Interviewer: What chemical problem does this site on the Nocardia DUF2399 domain-containing protein pose?

Designer: It offers a strand edge with backbone groups to pair, flanked by greasy helical surfaces and scattered charges. A binder has to cover the hydrophobic parts without stranding the polar ones.

Interviewer: The target sequence is: MMQARADLGLISHLTLAELTVAPHELVPATTIVSGCENPQVLQRIAESGIDRPAVCFSENPSSSGQLLAERVRLRYHGDFDWPGVAITGRLIAVGAEPWRMGAEDYLRAVSVGIPRIPLSGRPVATPWEPGLQQEMERVGQAVHEESVMDDLLGELWDRT

The starting 88-residue minibinder is: SFNGIYIYVSKKNPRLQLMAVKLLLELVNKEDISEDSLEQMLEKAEEKLEFLKEAIKENANDKKAAKIYKKAKKEAKKLIKALKKKLQ

The predicted pose of the binder on its target:
Amino acid sequence: MMQARADLGLISHLTLAELTVAPHELVPATTIVSGCENPQVLQRIAESGIDRPAVCFSENPSSSGQLLAERVRLRYHGDFDWPGVAITGRLIAVGAEPWRMGAEDYLRAVSVGIPRIPLSGRPVATPWEPGLQQEMERVGQAVHEESVMDDLLGELWDRT
Amino acid sequence: SFNGIYIYVSKKNPRLQLMAVKLLLELVNKEDISEDSLEQMLEKAEEKLEFLKEAIKENANDKKAAKIYKKAKKEAKKLIKALKKKLQ
């Protein structure tokens, strides 16, 4: 699906003749910012010195996610449990992209022998990838962000 | 109520520093933030202001970077004022 509405909104407000903002002070809208659920992931990123912007959303992220997604390409990784995919869905609804939040990412994490954590609570739809909900229900195991932290950090280093 | 966003941006990227401060200022002006979160934000904003003062000095030979750090410092002062007002 083309992003015609977002493109039209950007074009209609940012014509060359109407720009009063100093564009050299703005980050490019194509800048990728990596969002996480667990503050330990953000702490590890900060301690590593990786020159990549990151954020952690600690609670109700809809307003902050929307403001950030309006300015940059926000992508988000959270827990593979029902609250975590609910948060992911809310952030995608305001313009974020999923970051390693697909069914294959889930199954890969389960297959590498992480501690088994029972999945509990009411199932939540994963509209960006309905197969994720299906696999989470079938496997019945949660995957917390801490269990895949080294993989997330490795991806941040490799995207130079 | 909104209780937080924690932002990591490179100290060496003046545009990201400006973006982060402007984002936080906008959130403070738009959101009902808990007193504990406001106090933490104020402490971090004061640390950010001191960092930005030093970044301006360290980048005196890069006029474009220094100008953007100066604007980030201006926005950080606005952020501190807004936080103090909400904490009174």

How do they meet?

Designer: All structures and binding outcomes here are computer predictions, judged by a model's interface score rather than measured. The binder's strand pairs with target Ala54 and Cys56, its first helix lies across target Val27 and Leu67, and its third reaches target Glu25.

Interviewer: What comes of binder swaps S10N, in the loop after the strand, and K71L, in the third helix?

Designer: Predicted binding is weaker. Binder Ser10 hydrogen-bonds to target Asp51, and binder Lys71 forms a salt bridge with target Glu25 that leucine cannot make. The mutant has no reliable placement, so its contacts are unknown.

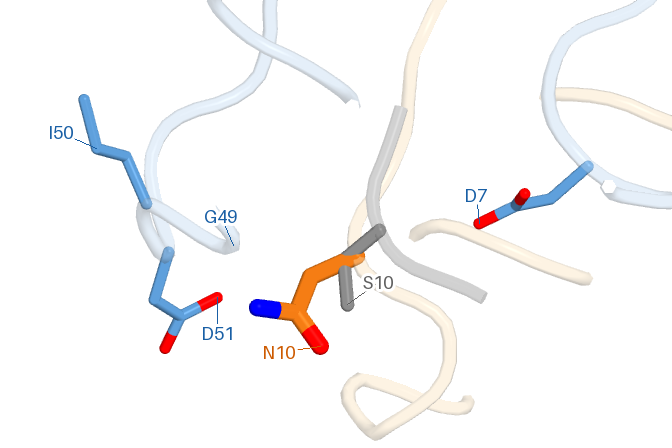
S10N near target Gly49 and Asp51, with the old side chain gray, the new orange and target residues blue. The close-ups each come from a single predicted structure, whose polar contacts are dashed; the text goes by what most predictions agree on, which may be fewer bonds.

Interviewer: And L16Y, in the first helix?

Designer: Predicted affinity increases, and the swap stays. Tyrosine keeps leucine's contacts with target Val27 and Pro53 and adds Thr31 and Asp51, plausibly suiting a partly polar rim. Binder Asn13 replaces Ser10 in hydrogen-bonding to target Asp51.

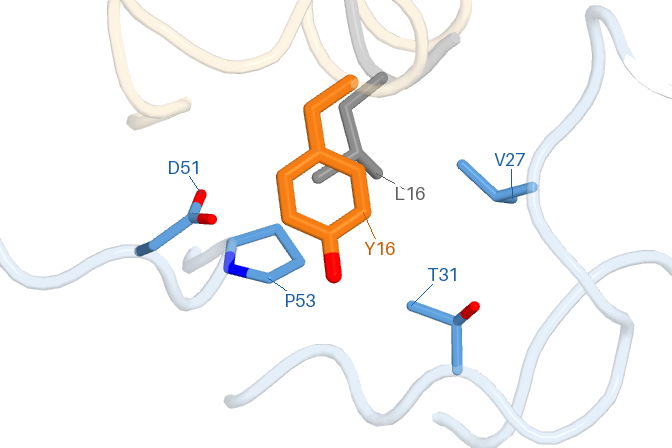
L16Y with target Val27, Thr31, Asp51 and Pro53.

Interviewer: What about L23F, further along that helix?

Designer: It is a better predicted binder and becomes the best design so far. Phenylalanine retains target Leu67 and Leu68 and adds Ser12, perhaps filling the space more fully. As the binder shifts, its Tyr8 also engages target Gly49.

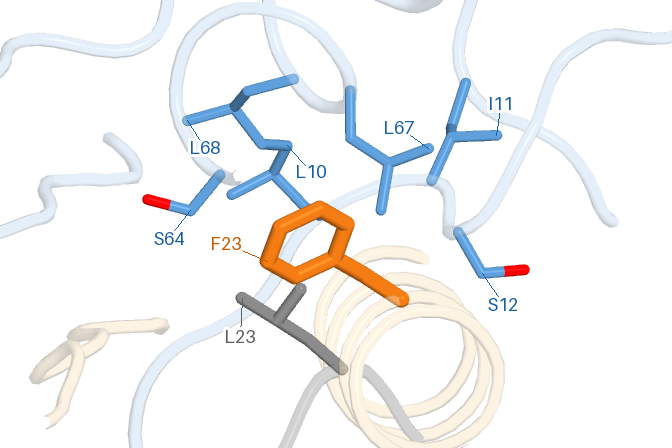
L23F with target Ser12, Leu67 and Leu68.

Interviewer: How about loop swap N13F with K44N in the second helix?

Designer: Predicted affinity is far lower. Phenylalanine cannot reproduce binder Asn13's hydrogen bond to target Asp51, and binder Lys44's contact with target Ala4 may also go. The placement is uncertain, and either swap could be responsible.

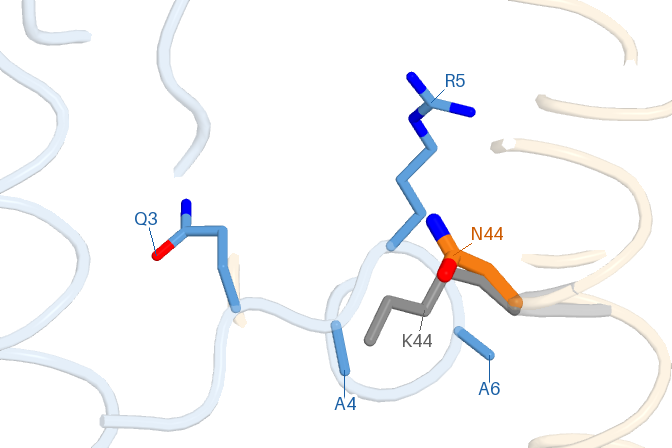
K44N overlaid on the earlier pose, near target Gln3 and Ala4.

Interviewer: And M19Y alone, in the first helix?

Designer: This is a much poorer predicted binder. Methionine touches target Ile11, Val27 and Pro53, with a backbone bond to Ser12. In a shifted complex, tyrosine meets target Leu19, Leu26 and Val27, where its hydroxyl may sit badly among hydrocarbons.

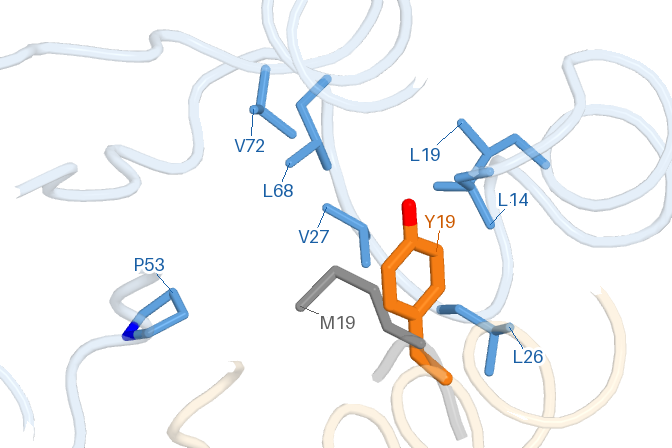
M19Y with target Leu19, Leu26 and Val27.

Interviewer: What do Y16A and K22L do in that helix?

Designer: Predicted affinity decreases. Alanine gives up the tyrosine's packing, while leucine trades a salt bridge with target Glu18 for contact with target Pro23. Both losses may count.

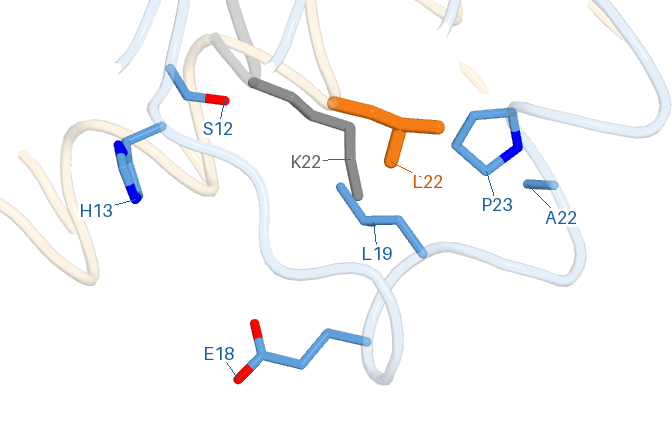
K22L with target Ser12, Glu18 and Pro23.

Interviewer: Suppose N3R in the opening loop, Y8W in the strand and A20W in the first helix come together?

Designer: The mutant is far inferior by the score, with no dependable placement. Binder Tyr8 nestles against target Leu42, Ile45 and Ala46, and binder Ala20 against target Gly9. Tryptophan may crowd either spot. Binder Asn3 has little contact to lose.

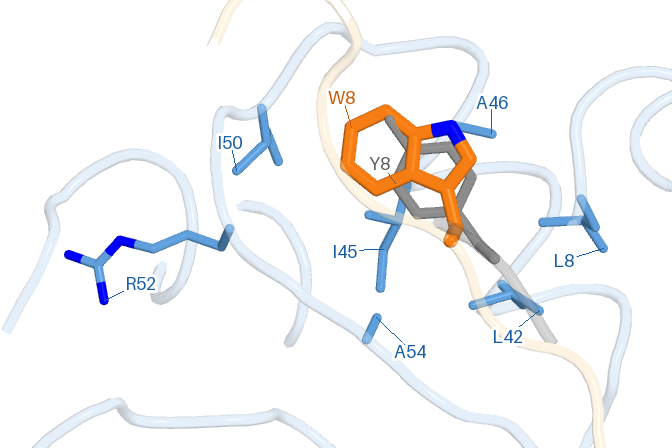
Y8W with target Leu42, Ile45 and Ala46.

Interviewer: What of F2Y, I7V and F23L, across those same segments?

Designer: Predicted binding is much weaker. Binder Leu23 loses the ring's hold on target Leu67 and Leu68, binder Val7 keeps only target Val55, and binder Tyr2 merely grazes the surface. Reversing L23F probably contributes.

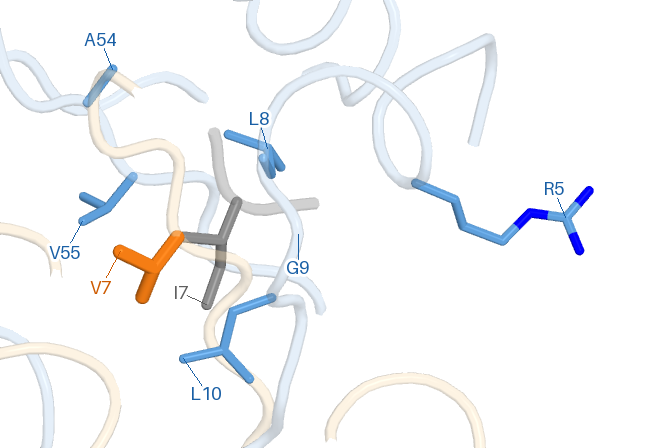
I7V with target Leu8, Gly9 and Val55.

Interviewer: And A20K and K30M in the first helix, with Q40N in the second?

Designer: Predicted affinity decreases sharply, leaving the binder's position unresolved. Its Lys30 and Gln40 have little or no target contact, so I suspect lysine cannot fit where its Ala20 meets target Gly9 and Leu10.

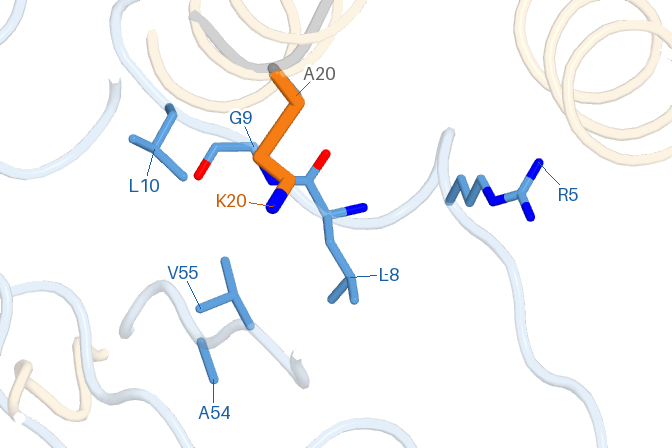
A20K overlaid on the earlier pose, near target Gly9 and Leu10.

Interviewer: How do the first-helix neighbors E26F and L27Q fare?

Designer: They give a far poorer predicted binder that cannot be placed reliably. Binder Glu26 pairs with target Arg71, and binder Leu27 covers target Ser64 and Leu67. Removing the charge and making the greasy position polar could each hurt.

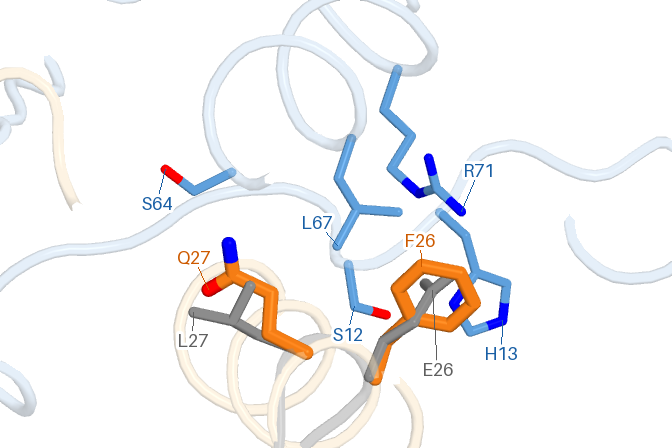
E26F and L27Q overlaid on the earlier pose, near target Leu67 and Arg71.

Interviewer: What about S10D and K30M with K67R in the third helix?

Designer: Predicted affinity is much lower. Binder Asp10 sits against target Asp51, suggesting repulsion, and binder Asn13 loses its hydrogen bond there. The methionine rests on target Leu67, while the arginine only brushes target Glu25.

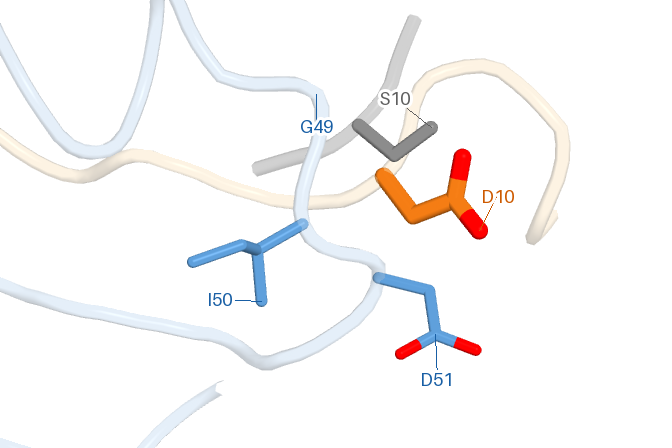
S10D with target Gly49, Ile50 and Asp51.

Interviewer: And V9L, just past the strand, with M19F and F23W?

Designer: By the score, this mutant is far inferior. All three enlarge binder residues already seated against target Pro53 or Leu67 and Leu68. Crowding is possible, but without a trustworthy structure the contacts cannot explain it.

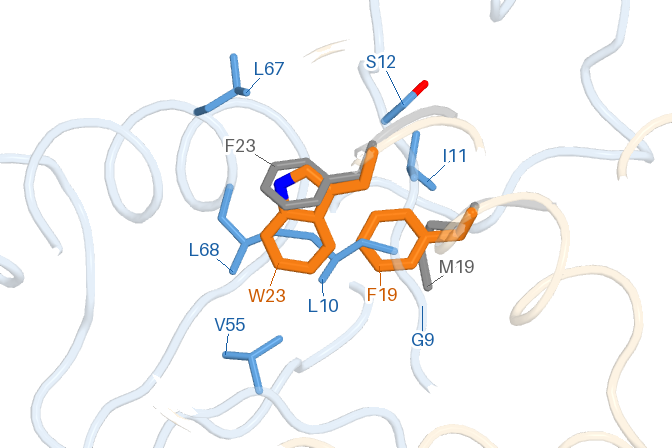
F23W and M19F overlaid on the earlier pose, near target Ile11, Leu67 and Leu68.

Interviewer: What follows from L18K and L27V in the first helix?

Designer: Predicted binding is weaker. Binder position 18 hardly meets the target either way. The shorter valine only skims target Ser64 and Leu67, which may be the cost, and binder Gly4 loses a backbone bond to target Ser58.

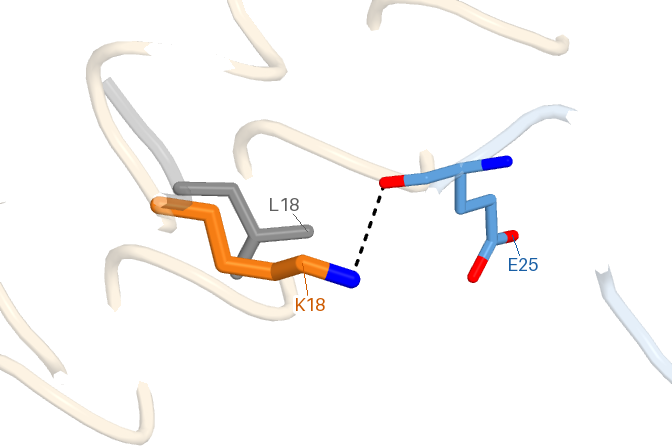
L18K with target Glu25.

Interviewer: How about strand swap Y6Q with S10H and M19W?

Designer: Predicted affinity is higher, so all three carry forward. Binder Gln6 keeps the backbone pairing with target Cys56. Binder His10 stays against target Asp51 and adds a hydrogen bond to the Gly49 backbone. Binder Trp19 exchanges target Ile11 and Pro53 for Leu26 and Leu68, keeping Val27. Its broad ring, lacking tyrosine's hydroxyl, may suit that patch, though no swap is isolated.

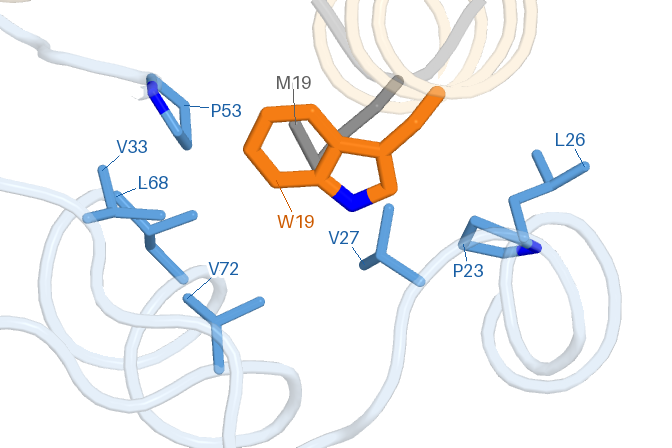
M19W with target Leu26, Val27 and Leu68.

Interviewer: And K22A with E75V in the third helix?

Designer: Predicted binding is stronger, making this the best design so far. Valine reaches target Leu19, where glutamate has no steady partner. Alanine largely releases target Leu26, and the binder shifts, bringing its Trp19 onto target Val33 and its Leu18 onto target Val21. The pair may improve hydrophobic packing together.

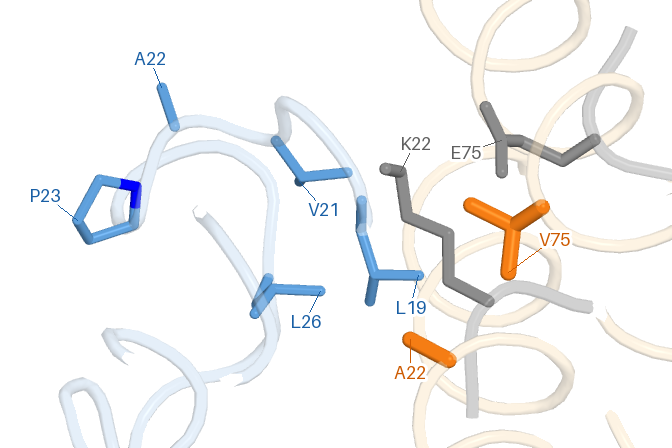
K22A and E75V with target Leu19, Val21 and Leu26.

Interviewer: What does N29Q do, late in the first helix?

Designer: Predicted affinity is essentially unchanged, and the swap is not kept. Neither amide makes lasting contact with the target.

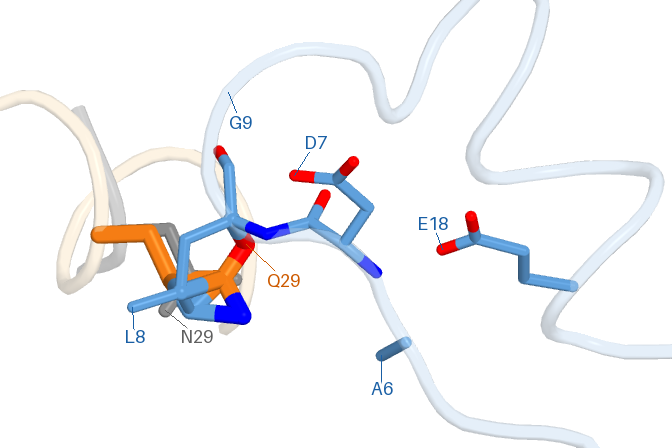
N29Q with target Asp7, Leu8 and Glu18.

Interviewer: Which design comes out best overall?

Designer: The one carrying Y6Q, S10H, L16Y, M19W, K22A, L23F and E75V, a far better predicted binder than the start, with a confidently modelled interface.

Its sequence is: SFNGIQIYVHKKNPRYQLWAVAFLLELVNKEDISEDSLEQMLEKAEEKLEFLKEAIKENANDKKAAKIYKKAKKVAKKLIKALKKKLQ

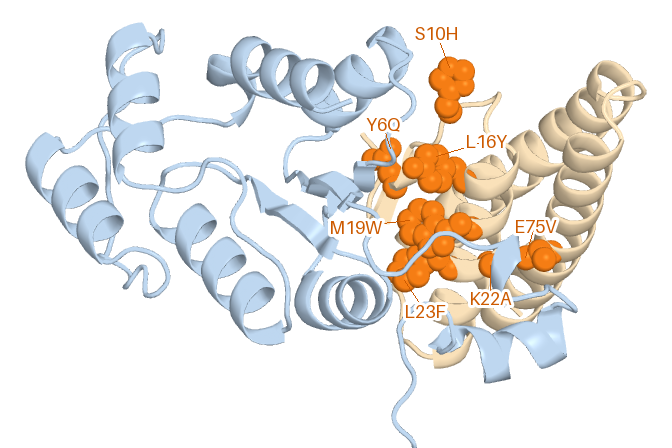
The whole final complex, with the target pale blue, the binder pale orange and changed side chains as orange spheres.

Interviewer: So what does this target want from a binder?

Designer: The predictions favor a strand paired with target Ala54, Cys56 and Ser58, with binder Tyr8 against target Leu42, Ile45 and Ala46. They favor an aromatic face on the first helix: Tyr16 over target Val27 and Pro53, Phe23 on target Leu67 and Leu68, and Trp19 among target Val27, Val33, Leu68 and Val72. Only Tyr16 and Phe23 have support from single swaps.

Around that core, the favored binder has His10 and Asn13 as polar partners beside target Asp51, a small residue at 22, Leu27 on target Leu67 and Val75 on target Leu19. Its Glu26 and Lys71 pair with target Arg71 and Glu25, respectively.

The predictions disfavor tyrosine at binder position 19. More tentatively, since these come from combined swaps, they disfavor an acid beside target Asp51, bulk at binder position 20, shorter side chains at 16 and 27, and hydrophobic replacements for the binder's polar partners.